Engineer: Which surface of the target, an iron chaperone from Acholeplasmataceae, does this antibody Fv cover? Here are the sequences.

Target: MKMNEAVQDYILKQPEPQQSILLEIERRIGLLFPNATEVLSYGVPAFKGERVFFFYGGFKAHVSVFPPLPLDHPLSESLKRYRNDKGNLLFKIKQPIPYDLIEGVAKALFELYHK

Starting Fv: VH: EVQLVESGGGLVQPGGSLRLSCAASGFTFSDYKMNWVRQAPGKGLEWVGEIQSKLDGSTTHYAESVKGRFTISRDDSKNSLYLQMNSLKTEDTAVYYCARMNVYFEDLDLVADKDMPWGQGTTVTVSS VL: DIVMTQTPLSLSVTPGQPASISCKSSQSDGYLVIKSLLNWVLQKPGQSPQRLIYEASKRDSGVPDRFSGSGSGTDFTLKISRVEAEDVGVYYCMQMFFQPTFGQGTKLEIK

Folding the sequences together gives this model.
Amino acid sequence: MKMNEAVQDYILKQPEPQQSILLEIERRIGLLFPNATEVLSYGVPAFKGERVFFFYGGFKAHVSVFPPLPLDHPLSESLKRYRNDKGNLLFKIKQPIPYDLIEGVAKALFELYHK
Amino acid sequence: EVQLVESGGGLVQPGGSLRLSCAASGFTFSDYKMNWVRQAPGKGLEWVGEIQSKLDGSTTHYAESVKGRFTISRDDSKNSLYLQMNSLKTEDTAVYYCARMNVYFEDLDLVADKDMPWGQGTTVTVSS
Amino acid sequence: DIVMTQTPLSLSVTPGQPASISCKSSQSDGYLVIKSLLNWVLQKPGQSPQRLIYEASKRDSGVPDRFSGSGSGTDFTLKISRVEAEDVGVYYCMQMFFQPTFGQGTKLEIK
Repeated sequence: MKMNEAVQDYILKQPEPQQSILLEIERRIGLLFPNATEVLSYGVPAFKGERVFFFYGGFKAHVSVFPPLPLDHPLSESLKRYRNDKGNLLFKIKQPIPYDLIEGVAKALFELYHK
Repeated sequence: EVQLVESGGGLVQPGGSLRLSCAASGFTFSDYKMNWVRQAPGKGLEWVGEIQSKLDGSTTHYAESVKGRFTISRDDSKNSLYLQMNSLKTEDTAVYYCARMNVYFEDLDLVADKDMPWGQGTTVTVSS
Repeated sequence: DIVMTQTPLSLSVTPGQPASISCKSSQSDGYLVIKSLLNWVLQKPGQSPQRLIYEASKRDSGVPDRFSGSGSGTDFTLKISRVEAEDVGVYYCMQMFFQPTFGQGTKLEIK
């Protein structure tokens, strides 16, 4: 597992609880994809296999993962409560973070971008 | 006014090398990802590669067709983008454009920049 | 890799008539072509490309309102409500997520 210095710097500059949440996302997704590299892409942390497939970032009141899965993906029922009006996935920092679901999103994204 | 001006095109033999330049003005060059796009005669637009902004580490990515032969670089002090083309092939014959095709995270979305300036292009001909 | 497929590849239109161009993603998923990063680009004869539409449906500054974009997921459409002579050129859809990818282009001509 390789954490890019820019990714580490991004995460460590985040306020709590965003910093701790992003570190846990990084830890879990890094274990799922030990051959992926970590990069800063479009100003946020991302995991890259042959191509980038999973972005994650901290915002004022939430953390988010990108890109959102299509509405017709099998996981979308489980993700419904986390989607905003545009379909983007928001995980509010004052609510429990569904790390297992986020891992499922990362697995789905990896499969979609590496078929 | 944003301006991008390519130069350095010309005639070169297969296996040869050529270096293209793109002079930028009217914006803070180091803040932006920059791209090379080419167009073979009578054909469509083909992305060649990019170089990320200074903040994103100026990392480069290339189309498979040019990997290992082309190198993109930038000199932020000179507001200049470069394309070093080595081991040129006849299929590299094209008009080469520099373009500012920037993307951000804004308000929970990846969004395109408000504009997308292109240069006028410079012609590269690879022929024996 | 995302492949953008345009139809038709050529269009001959009587001035004042509408035109419609389709762009479809072949990556077999609706979100891999992110709507906010789907663009339409026009290259007029002898000119550099210029963007007309961004975020699938928003017109760039100075683009006439006869141009409209729509779509989401894998299917996107550019419409010209009344074609004018100045609209001749080649139209490309372009996605900008990951490595930018262009459709093959649609050549618009006046009958």

Analyst: It covers several strands, their neighbouring loops and the end of a helix, a surface mixing aromatic and polar side chains. Every structure here is computed rather than measured, as is every verdict on whether binding grows, weakens or holds. Numbering runs sequentially along each chain, and each mutation goes into the template, the best design so far.

Engineer: What does heavy L108G, in CDR-H3, do?

Analyst: Predicted affinity rises sharply, and this design becomes the template. The leucine rests against target F59, H62 and L90, and its backbone hydrogen-bonds to target N88. Glycine only grazes this area, while neighbouring heavy D109 gains a hydrogen bond to target N84. Less bulk or a more flexible backbone may let the loop settle better.

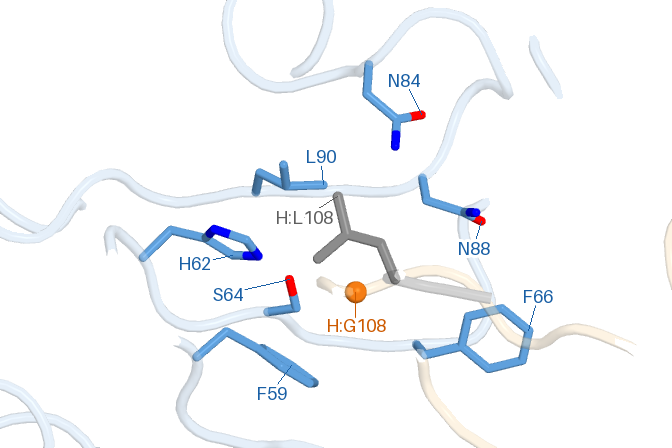
Heavy L108G, with the old side chain gray, the new residue orange and target residues blue, including F59, H62, N88 and L90. Dashes in these pictures mark polar contacts in a single prediction; some don't hold up in repeat predictions, and the text doesn't count them.

Engineer: And heavy D109Y, next door?

Analyst: It is expected to reduce affinity greatly, so the template stays. Aspartate forms a salt bridge with target K86 and hydrogen bonds to target N84 and N88. Tyrosine hydrogen-bonds to the lysine and leans on target N88, but probably cannot make up for the missing charge. Heavy D56 also loses its bond to the backbone of target G43.

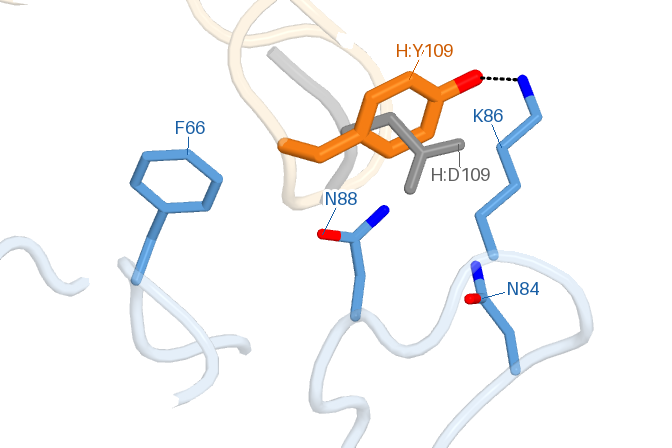
Heavy D109Y with target N84, K86 and N88.

Engineer: How does light F98Y, in CDR-L3, fare?

Analyst: It is expected to hurt and is set aside. Phenylalanine contacts target V52, F55 and Y113, and its backbone hydrogen-bonds to target Y42. Tyrosine reaches target R51 and bonds to the backbone of target V52, but gives up target F55 and Y42. The bond between heavy D109 and target N84 also goes. Accommodating the hydroxyl may displace the loop.

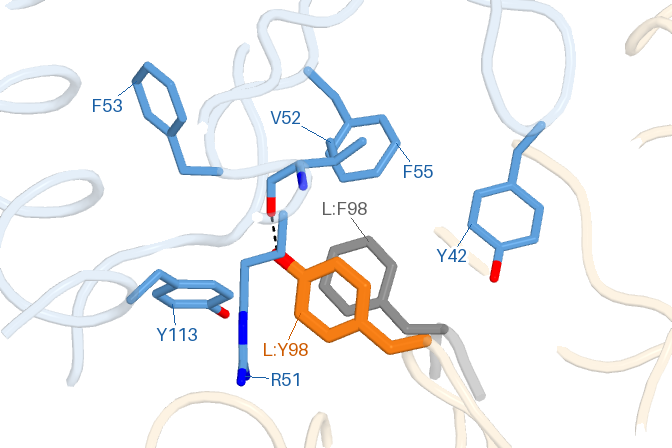
Light F98Y with target Y42, R51, V52 and F55.

Engineer: What about heavy V103Y, in CDR-H3?

Analyst: Predicted affinity falls, so valine stays. Either residue lies against target Y42. With tyrosine, heavy K33 and Q52 also engage that ring, while heavy L110 leaves it and light F97 loses target F66. The larger side chain seems to rearrange its neighbours unfavorably.

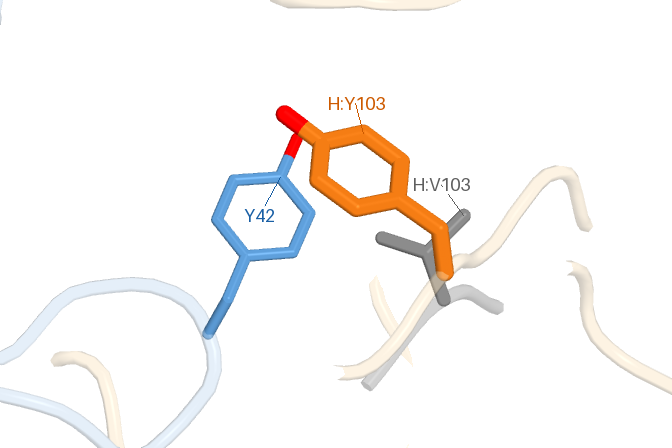
Heavy V103Y beside target Y42.

Engineer: What happens with light F97V, in CDR-L3?

Analyst: It is expected to hurt badly, and the template keeps phenylalanine. The ring sits against target F66 and P67, whereas valine makes no lasting contact, probably being too short to reach this hydrophobic patch. Light F98 picks up target P67, but heavy D56 loses its bond to the backbone of target G43.

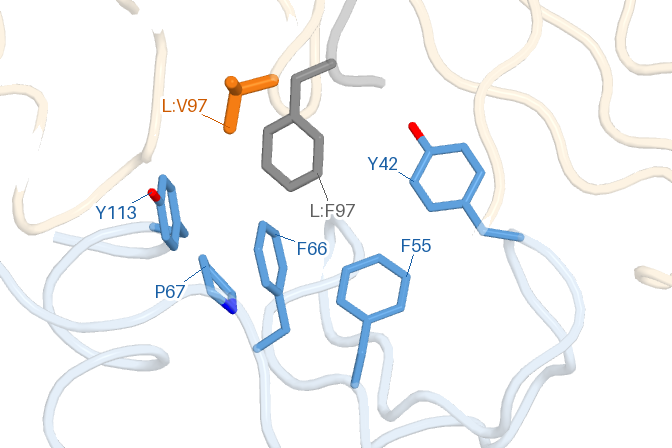
Light F97V with target F55, F66 and P67.

Engineer: And light D29R, in CDR-L1?

Analyst: That is expected to enhance affinity, and it joins heavy G108 in the template. Aspartate hardly reaches target L112 and Y113 at the helix end, while arginine lies against both. No salt bridge appears, so its length may matter more than its charge.

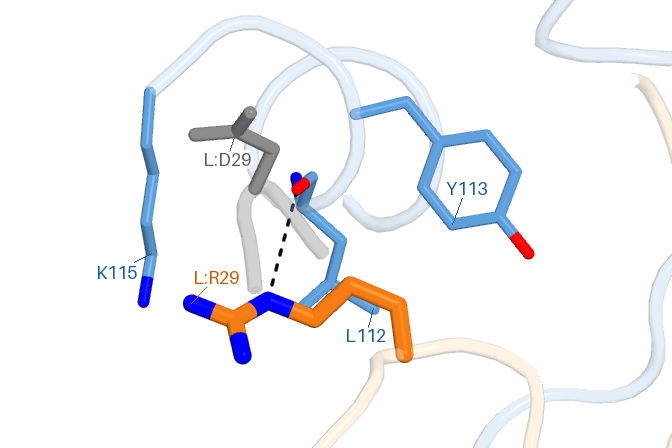
Light D29R with target L112, Y113 and K115, the old binder overlaid on the new pose.

Engineer: What does the adjacent light G30L do?

Analyst: Predicted affinity rises, and the leucine is carried forward. Glycine only brushes target Y113, whereas leucine settles against the ring, plausibly burying more hydrophobic surface. Elsewhere, heavy D109 fits more closely against target K86, although light K58 brings a like charge near that lysine.

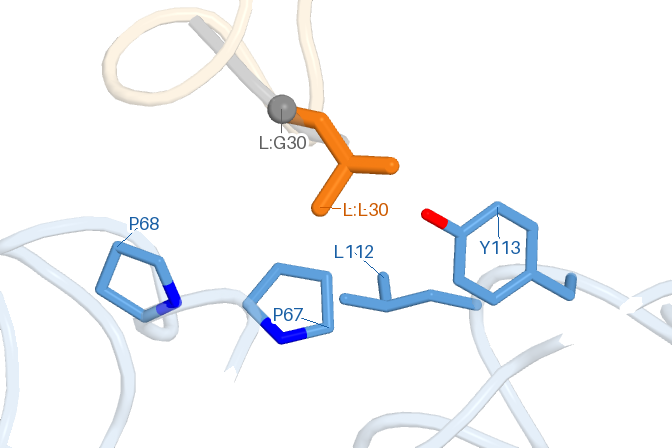
Light G30L with target P67, L112 and Y113.

Engineer: How about light F98Q?

Analyst: Predicted affinity is about the same, so the template stands. Glutamine gives up the ring's contacts with target V52 and F55, but adds a hydrogen bond to the backbone of target V52 and keeps its own backbone bond to target Y42. Tyrosine here loses the latter, which suggests that backbone placement matters more than an aromatic ring.

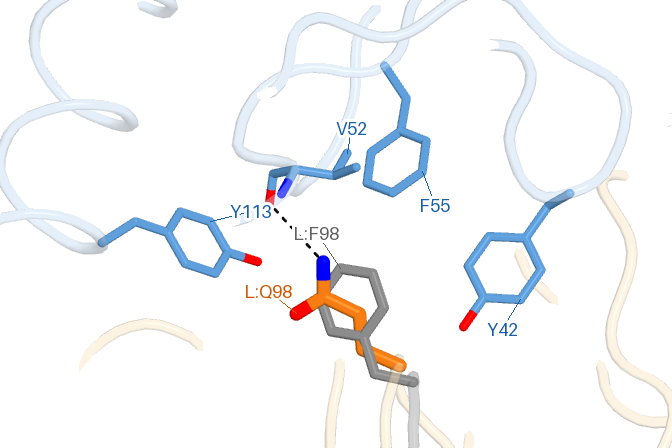
Light F98Q with target Y42, V52 and F55.

Engineer: What comes of light Y31S, in CDR-L1?

Analyst: It is expected to make little difference and is not adopted. In the template, tyrosine touches target P70 and hydrogen-bonds to the backbone of target L71. Serine has no stable contact, while light F97 gains one with target Y113. Either that compensates, or the tyrosine contributes little.

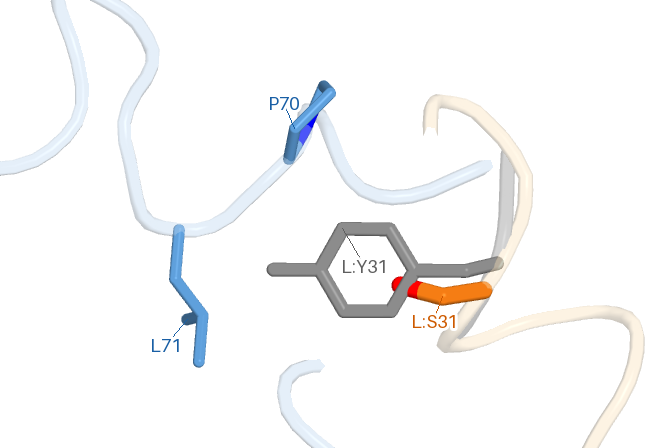
Light Y31S with target P70 and L71.

Engineer: And light F97Y?

Analyst: Predicted affinity holds roughly level, and phenylalanine remains. In the current template it contacts target Y42, F55 and F66. Tyrosine keeps only the first, but hydrogen-bonds to target Y113. In CDR-H2, heavy L55 loses target L40, and heavy D56 loses its bonds to the backbone of target Y42 and G43. Given the valine result, a ring large enough to reach the target seems to be what counts.

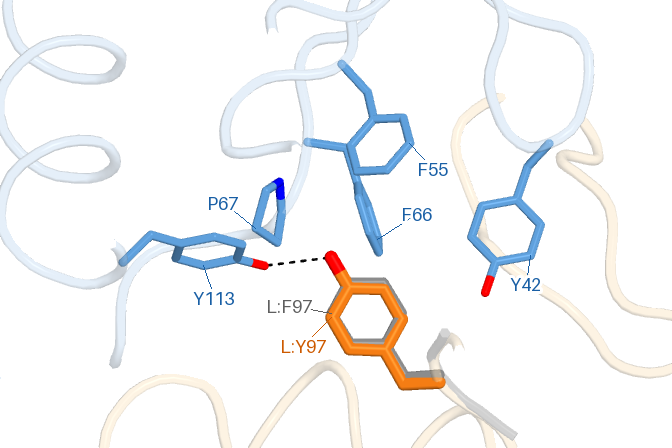
Light F97Y with target Y42, F55, F66 and Y113.

Engineer: How does the design with light L30W compare?

Analyst: It is expected neither to help nor to hurt appreciably, so leucine stays. Tryptophan extends beyond target Y113 to target P67, L109 and L112. However, light F97 loses target Y42, and light F98 loses both its backbone bond to that residue and its contact with target V52. Gains in one loop may cancel losses in the other.

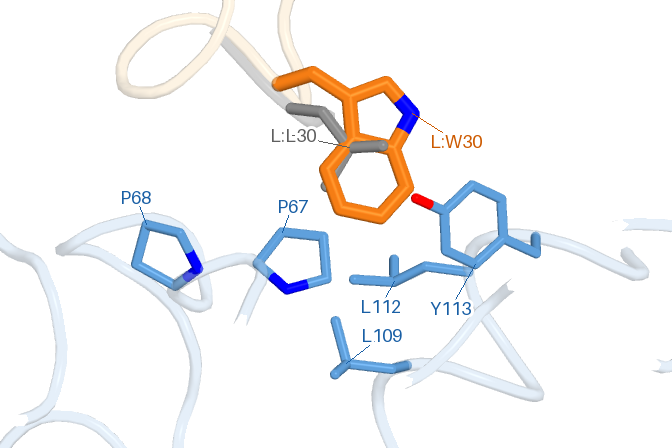
Light L30W with target P67, L109, L112 and Y113.

Engineer: What about heavy D107Y, in CDR-H3?

Analyst: It is expected to reduce affinity, and the template is unchanged. Both residues hydrogen-bond through their backbone to target H62, so the contacts do not explain the drop.

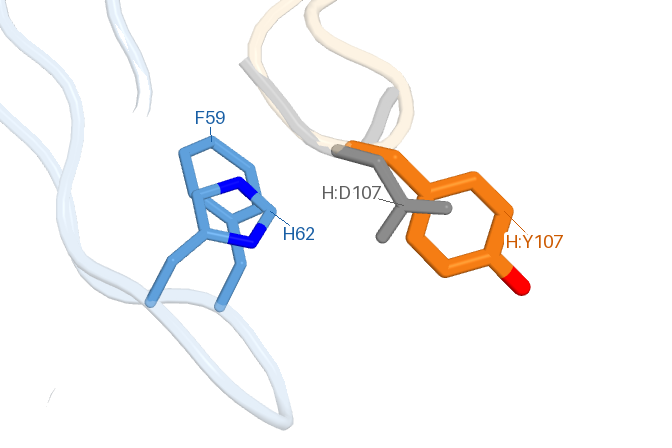
Heavy D107Y with target F59 and H62.

Engineer: What does heavy G108Y do?

Analyst: Predicted affinity falls steeply, so glycine stays. Where glycine skims the surface, tyrosine presses against target N84, N88 and L90 and bonds through its backbone to target N88. Heavy F105 and D107 gain hydrogen bonds too. But heavy L55 loses target L40, and heavy D56 its bonds to target Y42 and G43. Since leucine also trails glycine, bulk here probably disturbs how the Fv sits, despite the extra local contacts.

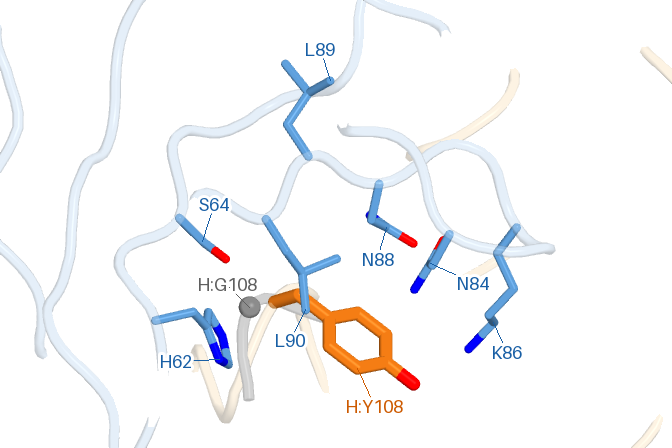
Heavy G108Y with target H62, N84, N88 and L90.

Engineer: And heavy D109L?

Analyst: It is expected to hurt greatly, and aspartate is retained. Leucine merely rests on target N88, without the salt bridge to target K86 or the hydrogen bonds to target N84 and N88. Together with the tyrosine result, this suggests that the polar patch needs a compact, negatively charged partner.

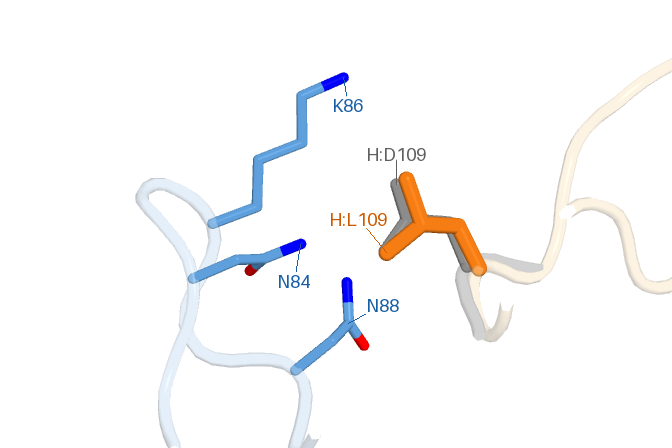
Heavy D109L with target N84, K86 and N88.

Engineer: Which design ranks highest overall?

Analyst: The one combining heavy L108G, light D29R and light G30L. Its predicted affinity is far above that of the start, and its interface is modelled with confidence.

Its sequence is: VH: EVQLVESGGGLVQPGGSLRLSCAASGFTFSDYKMNWVRQAPGKGLEWVGEIQSKLDGSTTHYAESVKGRFTISRDDSKNSLYLQMNSLKTEDTAVYYCARMNVYFEDGDLVADKDMPWGQGTTVTVSS VL: DIVMTQTPLSLSVTPGQPASISCKSSQSRLYLVIKSLLNWVLQKPGQSPQRLIYEASKRDSGVPDRFSGSGSGTDFTLKISRVEAEDVGVYYCMQMFFQPTFGQGTKLEIK

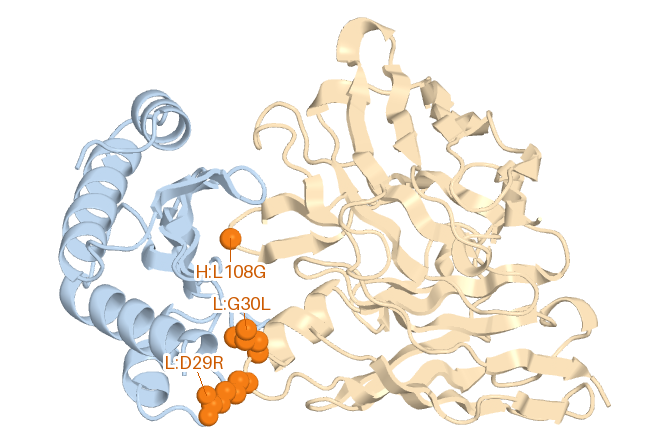
The whole final complex, with the target pale blue, the binder pale orange and the side chains that differ from the start as orange spheres.

Engineer: So what does this target want from a binder?

Analyst: The predictions favor hydrophobic cover over target Y42, F55 and F66, with an aromatic ring at light 97. Heavy F105 and L110 also sit there, though no mutation tests them. They favor aspartate at heavy 109, facing target N84, K86 and N88, with glycine just before it. At the helix end, target L112 and Y113 suit side chains with reach: arginine at light 29, and leucine or tryptophan at light 30. Light 31 tolerates serine, and light 98 accepts phenylalanine or glutamine, both of which keep the backbone bond to target Y42.

The predictions disfavor bulk at heavy 108, leucine or tyrosine at heavy 109, valine at light 97, and tyrosine at heavy 103, heavy 107 or light 98. A larger side chain can add contacts while costing others elsewhere, so each mutation is best judged across the whole interface.